# Side-chain requirements of a minibinder against a cupredoxin domain

The starting design is a helical minibinder of 90 residues, set against a cupredoxin domain-containing protein from Neisseriales. All structures here are computed, and every verdict on binding is a prediction drawn from a modelled interface, not a measurement.

Target sequence: MFKLNRRGFLSQVATLSAALAGSVVLEQMAQGATERIIRITAKRFEYMPSVVQIKAGESVILELISADVPMGFNLPDLKLRTDVVPGMVARVTIPPQKPREMVFYCDVFCGSGHEDMSGVLKVVA

Starting design: GKAKEIYKEFAKEIDKEYEEFLKLDPEDLRKLNRGLGIAGPDYHKAFAKMLLGSPEEKEALERLKKKNPELAERIKKIIEKYKEKWKKNQ

Predicted starting complex, target first:
């Protein structure tokens, strides 16, 4: 175990974060109380998972990563899109929805086969 | 339709250059993809416009030529091949 300034470091972080701790705590509480994080991995030529199910009325954050090459995520029914670039986490917030199914697809060419790279966001009661 | 079949052949040839595409910055790649009509919303419509000649294609090739002139020349030759194929099928 590393003993160099661990207790001093934690004390400094706690002291400095009086104003910042409020925003961090609110973010953590919101994630635990009202928002669900769903992770999607994009890889040529699929999303994993390619079927994403959420409950009607809930707010969800999709966290997307690329396992190999630059790709995209486009959800046209909600006018949402992001680039999905290796080494970065892309986040898309899905606001509360009524029951419906929505298609999402890759909108960045990732090779021959790209045109079939899609998935479904299912909103269930 | 005829454009969908030509798209599939075009995409296979463009895919041979994919290692070079990976060297482009994301913005350059998006502009190239849009100019070629191979990705983005309504890409089938964009591809059809590219086959007839579009400002987006010309801008994409000009931008690519500044960054990688040899790749730009190979892409231009592929474009010209499929524009000619489109004319023969019309």
């Amino acid at each position: 175990m590393f003993k160099l300034n661990r207790r001093g470091f934690l004390s400094q972080v706690a002291t400095l974060s009086a104003a910042l701790a409020g925003s961090v705590v609110l973010e953590q509480m919101a994630q635990g109380a009202t928002e669900r994080i769903i992770r999607i991995t994009a890889k040529r030529f699929e999303y994993m998972p390619s079927v994403v199910q959420i409950k009607a009325g809930e707010s969800v954050i999709l966290e997307l990563i690329s396992a190999d090459v630059p790709m995209g995520f486009n959800l046209p029914d909600l006018k949402l899109r992001t680039d999905v670039v290796p080494g970065m986490v892309a986040r898309v917030t899905i606001p509360p929805q009524k029951p419906r199914e929505m298609v999402f697809y890759c909108d960045v060419f990732c090779g021959s086969g790209h045109e079939d790279m899609s998935g479904v966001l299912k909103v269930v009661a | 339709g005829k454009a969908k079949e030509i798209y599939k052949e075009f995409a296979k040839e463009i895919d041979k250059e994919y290692e070079e595409f990976l060297k482009l910055d994301p913005e350059d790649l998006r502009k190239l993809n849009r100019g070629l009509g191979i990705a983005g919303p309504d890409y089938h419509k964009a591809f059809a416009k590219m086959l007839l000649g579009s400002p987006e294609e010309k801008e994409a090739l000009e931008r690519l030529k500044k960054k990688n002139p040899e790749l730009a020349e190979r892409i231009k030759k592929i474009i010209e091949k499929y524009k000619e194929k489109w004319k023969k099928n019309q």

The binder's first helix lies along the target, with Y7 against target E115, I14 against F109 and L22 against P70. Binder D15 meets target G111 and S112, hydrogen-bonding to the S112 backbone, while binder Y18 rests on target R44, V69, F109 and C110. From the second helix, R30 forms a salt bridge with target D83, and N33 hydrogen-bonds to the backbone of target F109. In the following loop, I38 touches target F109 and A39 sits against target V108, F109 and H114. Y43, in the third helix, meets target E115.

Each design is made from the best so far, the incumbent, and compared with it.

## 1. Y7D+L29Y

For Y7D+L29Y, the predicted result is a loss of binding relative to the incumbent. No reliable pose emerges, so only the old contacts can guide interpretation. Aspartate replaces the ring lying against target E115 with a like charge, which may repel it. Tyrosine adds bulk in the second helix, where L29 only grazes target V108.

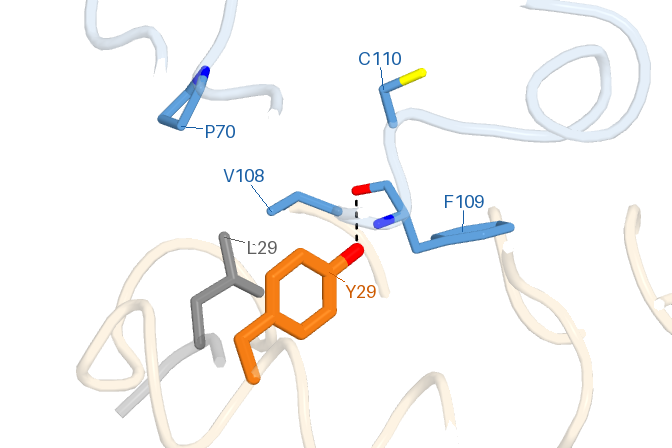
L29Y beside target P70, V108, F109 and C110, with the old side chain in gray, the new one in orange and target residues in blue. Dashes in these pictures mark polar contacts in a single prediction; the text goes by what most predictions agree on, which may be fewer bonds.

## 2. A11V+D15S+R30N

With A11V+D15S+R30N, predicted binding goes down, and the model cannot place the binder with confidence. Serine may be too short to keep the hydrogen bond from D15 to target S112, and neutral asparagine cannot form R30's salt bridge with target D83. Valine also enlarges a first-helix residue that skims target F109 and S112.

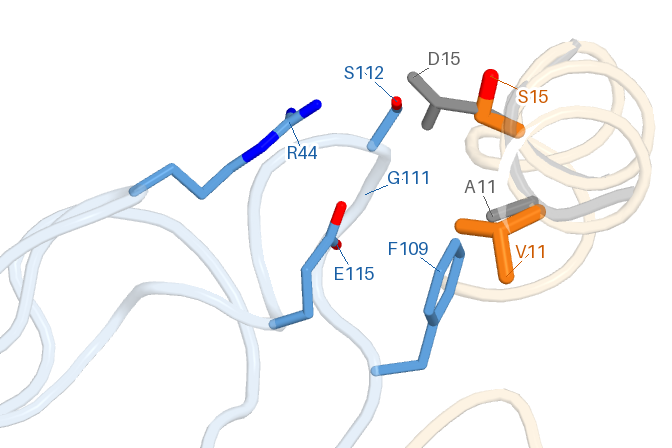
D15S and A11V, laid onto the earlier pose, near target R44, F109, G111, S112 and E115.

## 3. I14V+P41K

Bearing I14V+P41K, the binder is expected to bind about as strongly as before. The shorter V14 loosens its contact with target F109, although binder F21 now reaches that ring. In the loop, K41 leans on target Y105 and bonds to it through the backbone, where proline made only glancing contact. These changes may offset one another, and the starting design remains the incumbent.

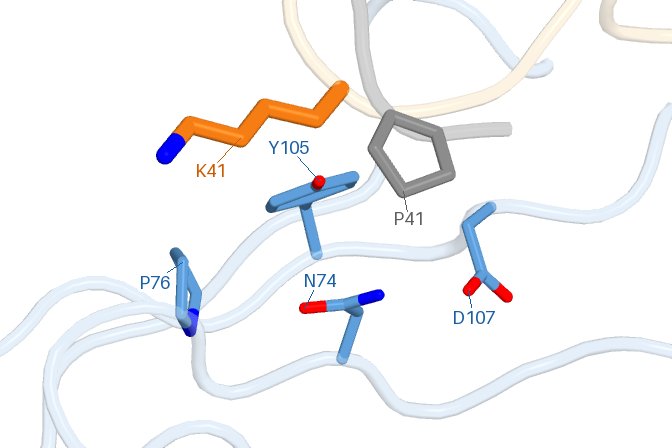
P41K near target N74, P76, Y105 and D107.

## 4. D15Y+Y18F+N33H

D15Y+Y18F+N33H yields a loss in predicted binding and no dependable pose. Large rings replace D15 and N33, whose compact polar side chains bond to the target backbone at S112 and F109, respectively. Position 18 keeps its ring but loses its hydroxyl. Disrupted backbone bonding is a plausible cause, though the edits cannot be separated.

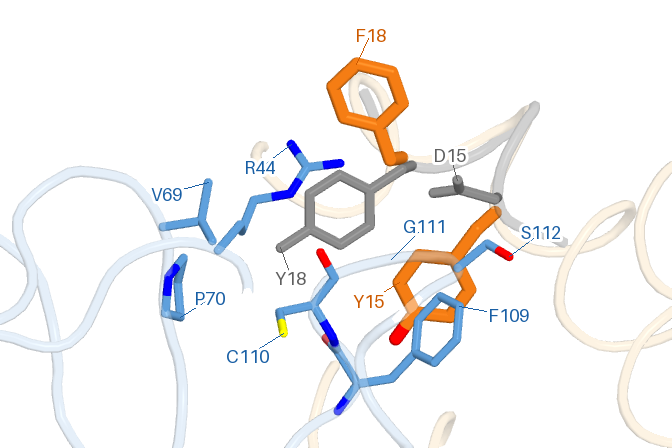
D15Y and Y18F, laid onto the earlier pose, among target R44, V69, P70 and F109 through S112.

## 5. Y7H+L22F+A39S

Under Y7H+L22F+A39S, modelled binding falls and the binder's placement becomes uncertain. Histidine offers target E115 a smaller ring, while phenylalanine needs more room than leucine beside target P70. Serine brings a hydroxyl to the largely nonpolar site formed by target V108, F109 and H114, where it may lack a partner.

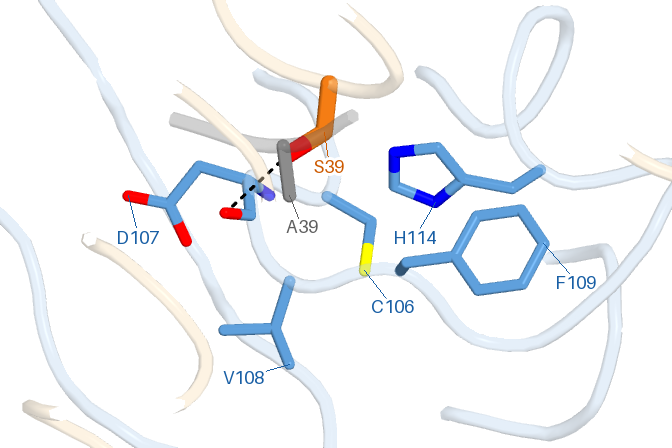
A39S beside target C106, D107, V108, F109 and H114.

## 6. I14P+G40P

Carrying I14P+G40P, the binder is predicted to bind less strongly, with no settled pose. Proline lacks the amide hydrogen that a helix needs, so it probably distorts the first helix where I14 meets target F109. The other proline restricts the loop at a flexible glycine that brushes target D107.

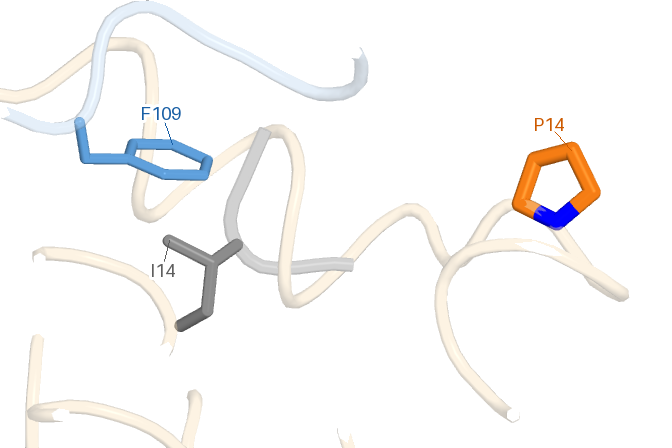
I14P, laid onto the earlier pose, next to target F109.

## 7. L22R+I38V

The computed outcome for L22R+I38V is a loss against the incumbent, without a trustworthy pose. Arginine puts a long, charged side chain where leucine makes a nonpolar contact with target P70. Valine shortens the loop residue that touches target F109. The first is the more drastic chemical change, but neither is tested alone.

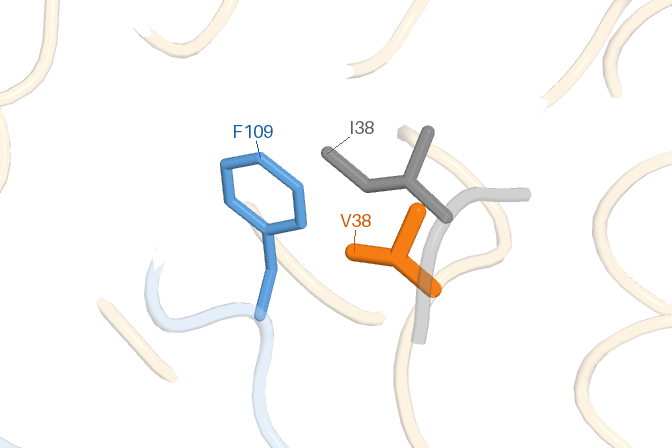
I38V next to target F109.

## 8. D15R+A39L

Predicted binding drops with D15R+A39L, and no convincing complex forms in the model. Arginine reverses the charge at position 15 and cannot accept a hydrogen bond from the target backbone as aspartate can. Leucine may be too large for the space alanine occupies against target V108, F109 and H114.

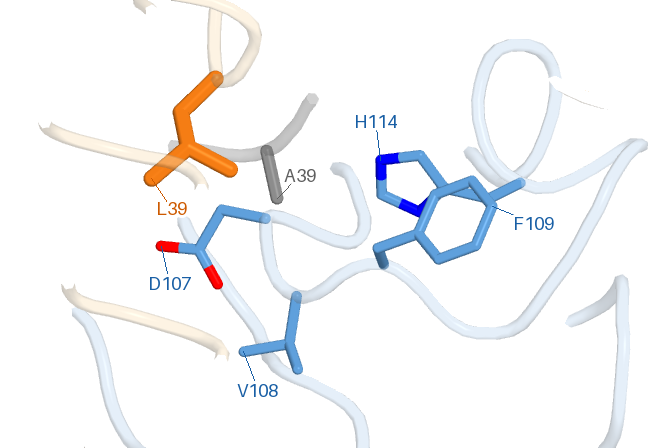
A39L, laid onto the earlier pose, beside target D107, V108, F109 and H114.

## 9. Y18E+I38F

With Y18E+I38F, the binder is expected to hold the target less strongly, and its position is unresolved. Glutamate could in principle pair with target R44, but cannot cover target V69, F109 and C110 as the tyrosine ring does. Phenylalanine at position 38 may also crowd target F109.

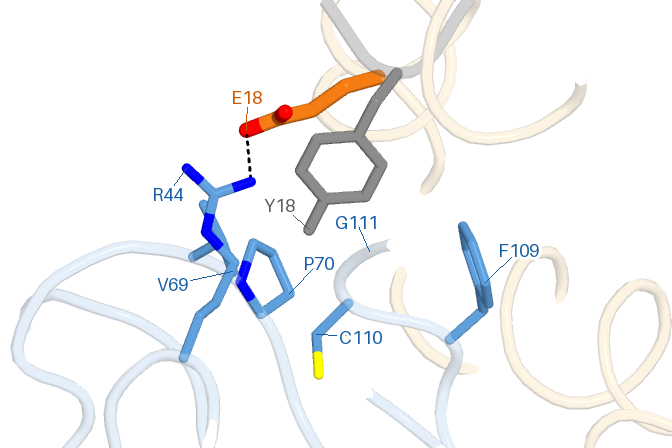
Y18E among target R44, V69, P70, F109, C110 and G111.

## 10. Y18S+A39V

For Y18S+A39V, the prediction is a loss of binding, with no well-defined pose. Serine retains a hydroxyl but gives up the ring that spans target V69, F109 and C110, probably leaving that patch uncovered. Valine adds a branched side chain in the loop, close to target V108 and H114.

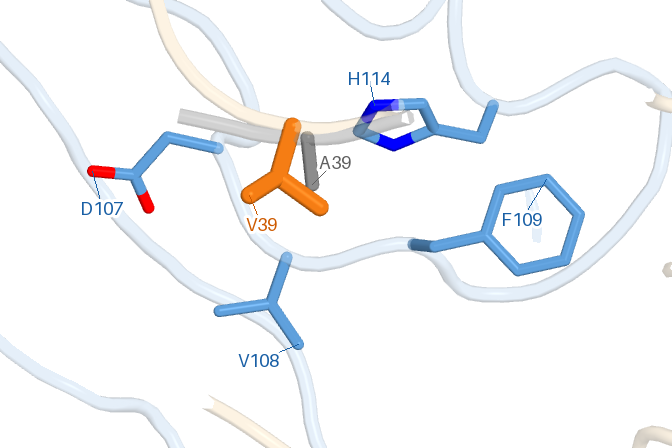
A39V, laid onto the earlier pose, beside target D107, V108, F109 and H114.

## 11. Y18E+N33I+A39E

Modelled binding declines with Y18E+N33I+A39E, and the binder finds no clear placement. Both glutamates bring charge to largely nonpolar contacts around target F109, while isoleucine cannot make N33's side-chain hydrogen bond to that residue's backbone. Polarity thus seems mismatched to the target at each edited position.

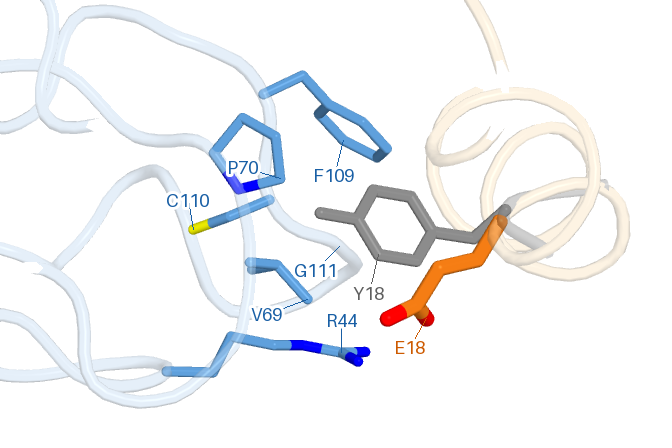
Y18E, laid onto the earlier pose, among target R44, V69, P70, F109, C110 and G111.

## 12. D15Y+L22I

Bearing D15Y+L22I, the binder has weaker predicted binding and an uncertain pose. Isoleucine keeps a nonpolar group for target P70, though with a different shape. Tyrosine is the larger departure, putting a ring where aspartate fits against target G111 and S112. Serine, arginine and tyrosine at position 15 have all accompanied losses, which suggests that aspartate's size and bonding matter.

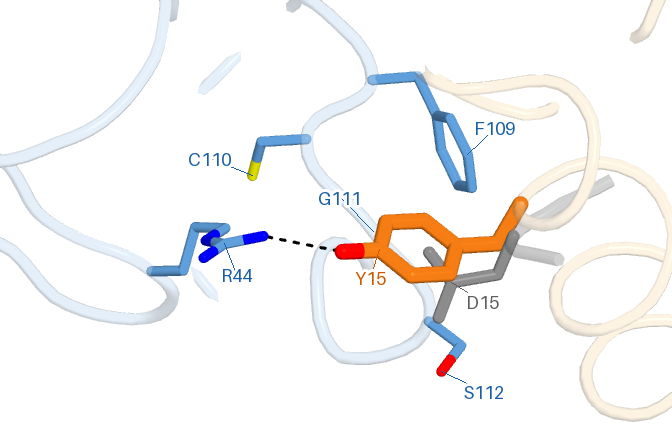
D15Y near target R44, F109, C110, G111 and S112.

## 13. F21I+I38V+A39P

F21I+I38V+A39P produces a large predicted gain and becomes the incumbent, with all three edits carried forward. The loop shifts its contacts: V38 leaves target F109, bonds through its backbone to target H114 and rests against target E115. P39 gives up alanine's site and lightly touches target Y105. In the first helix, Y7 gains target H114, while K8 meets target E115 and forms a salt bridge with D116. Position 21 makes no lasting target contact before or after.

Proline may hold the loop in a shape suited to this arrangement, which the other replacements at position 39 would not enforce. No edit is isolated, however, and I38V also appears in the losing design 7.

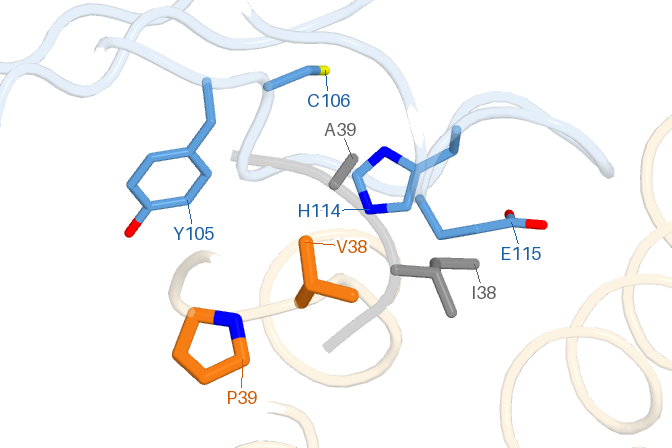
I38V and A39P, with the old binder laid onto the new pose, near target Y105, C106, H114 and E115.

## 14. I14V+R34M

With I14V+R34M, predicted binding falls sharply. In the incumbent, R34 of the second helix lies across target R81, D107 and V108, forming a salt bridge with D107 despite the like charge of R81. Methionine keeps none of this. Binder V38 also loses target H114 and E115, and binder Y43 loses its bond to the E115 backbone. Since V14 still meets target F109 and was tolerated in design 3, on the earlier background, R34M is the likelier cause.

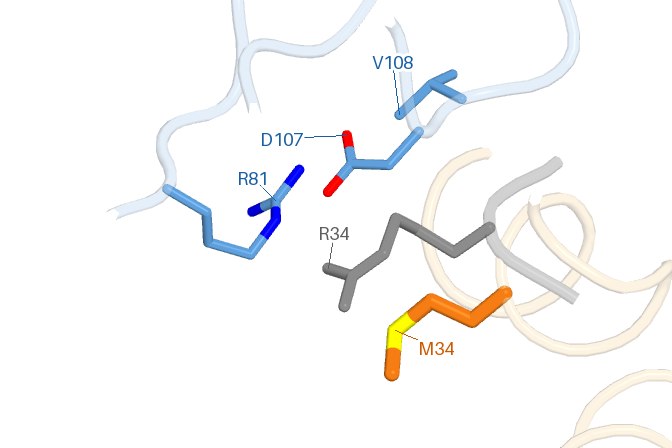
R34M beside target R81, D107 and V108.

## 15. L22F+V38I+G40Q

Carrying L22F+V38I+G40Q, the binder is predicted to bind far less strongly. Yet F22 keeps leucine's contact with target V69, I38 keeps the backbone bond to target H114, and Q40 gains contact and a backbone bond with target Y105. Binder R30 also reaches target V85. The visible cost is that binder R34 parts from target D107, but the contacts do not readily explain so large a loss.

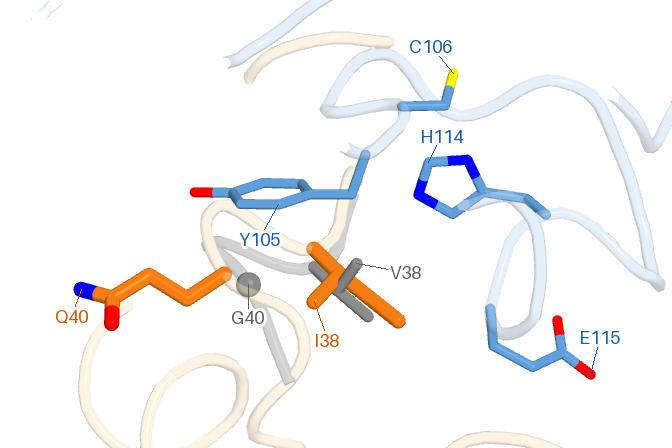
V38I and G40Q near target Y105, C106, H114 and E115.

## 16. Y18R+K31P+V38P

For Y18R+K31P+V38P, the computed result is a large loss, and no credible pose remains. Arginine replaces the ring at position 18 with a positive charge near target R44. K31 has no persistent target contact, but proline there may break the second helix. Proline at position 38 lacks an amide hydrogen and could disrupt the backbone bond to target H114.

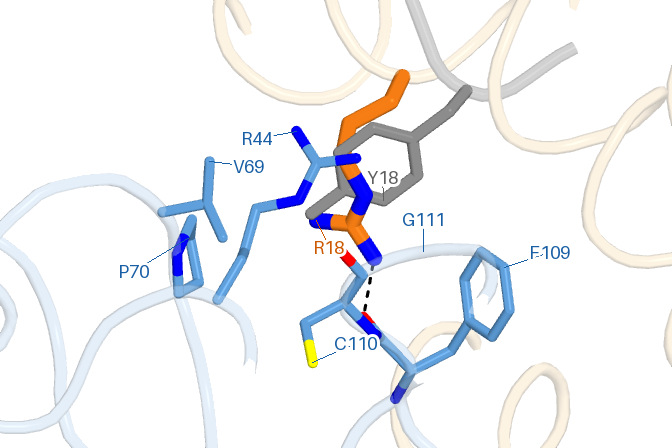
Y18R among target R44, V69, P70, F109, C110 and G111.

## 17. Y18A+L29W

Expected binding goes down steeply with Y18A+L29W, leaving the pose undetermined. Alanine removes the ring that covers target V69, F109 and C110, while tryptophan may overcrowd leucine's place against target P70. Every replacement of Y18, even phenylalanine, has accompanied a loss, although always alongside other edits.

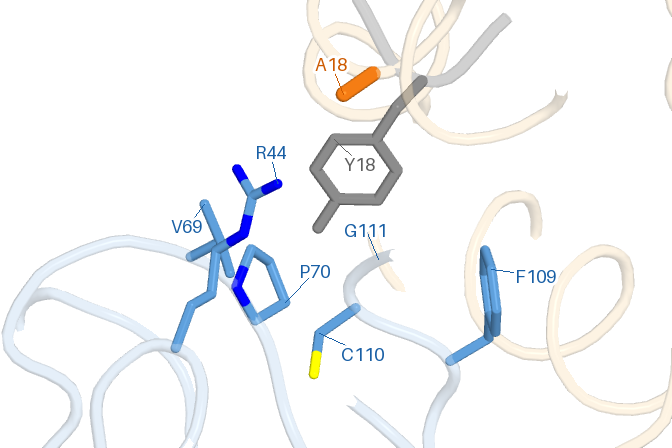
Y18A among target R44, V69, P70, F109, C110 and G111.

## 18. L29Q+K76L

Bearing L29Q+K76L, the binder is predicted to bind more strongly and becomes the incumbent. Q29 touches target P70 more lightly than leucine does, and binder R30 gains contact with target V85. Binder N33 loses its side-chain bond to the target F109 backbone, and binder V38 slips from target E115. Position 76, in the fifth helix, has no sustained target contact as either residue. The contacts leave the gain largely unexplained, and either edit could be responsible.

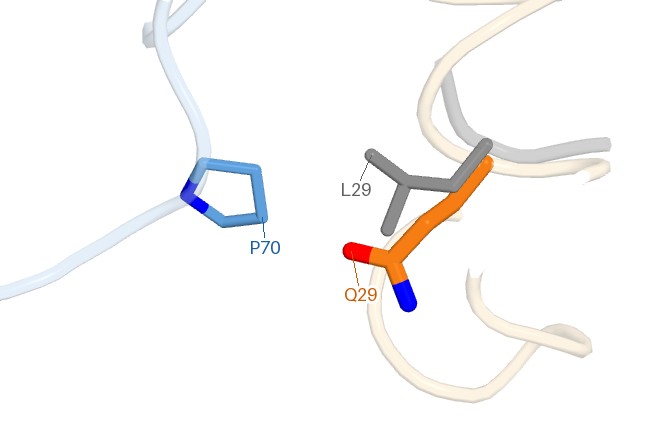
L29Q next to target P70.

## What the target favors

Design 18 is the best overall, carrying F21I, L29Q, I38V, A39P and K76L. Its modelled interface is confident, and its predicted binding is far better than that of the starting design.

Final design: GKAKEIYKEFAKEIDKEYEEILKLDPEDQRKLNRGLGVPGPDYHKAFAKMLLGSPEEKEALERLKKKNPELAERILKIIEKYKEKWKKNQ

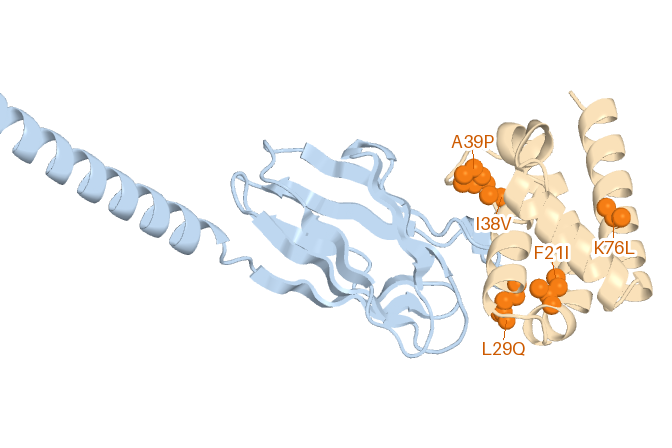
The final complex, with the target in pale blue, the binder in pale orange and side chains that differ from the start as orange spheres.

The predictions favor nonpolar cover for target F109, supplied by binder I14, Y18 and L36, with the tyrosine also spanning target V69 and C110. They favor small, polar D15 at the backbone of target S112. Binder N33 also stays against target F109, now bonding backbone to backbone.

Around this core, the models favor positive side chains opposite the target's acids: binder K4 and K8 for target D116, K8 for E115 and R30 for D83. Binder Y7 and Y43 lay their rings against target E115. Arginine also appears preferable to methionine at position 34, across target R81 and V108, although the final design does without its salt bridge to target D107. In the loop, the favored arrangement pairs V38 with P39, bonds the backbone to target H114 and sets P41 against target Y105.

Because edits always came in groups, the cautions are inferences. The predictions disfavor replacing binder D15 or Y18, placing large rings at positions 22 or 29, and putting proline within the contacting helices. Added contacts alone do not ensure better predicted binding.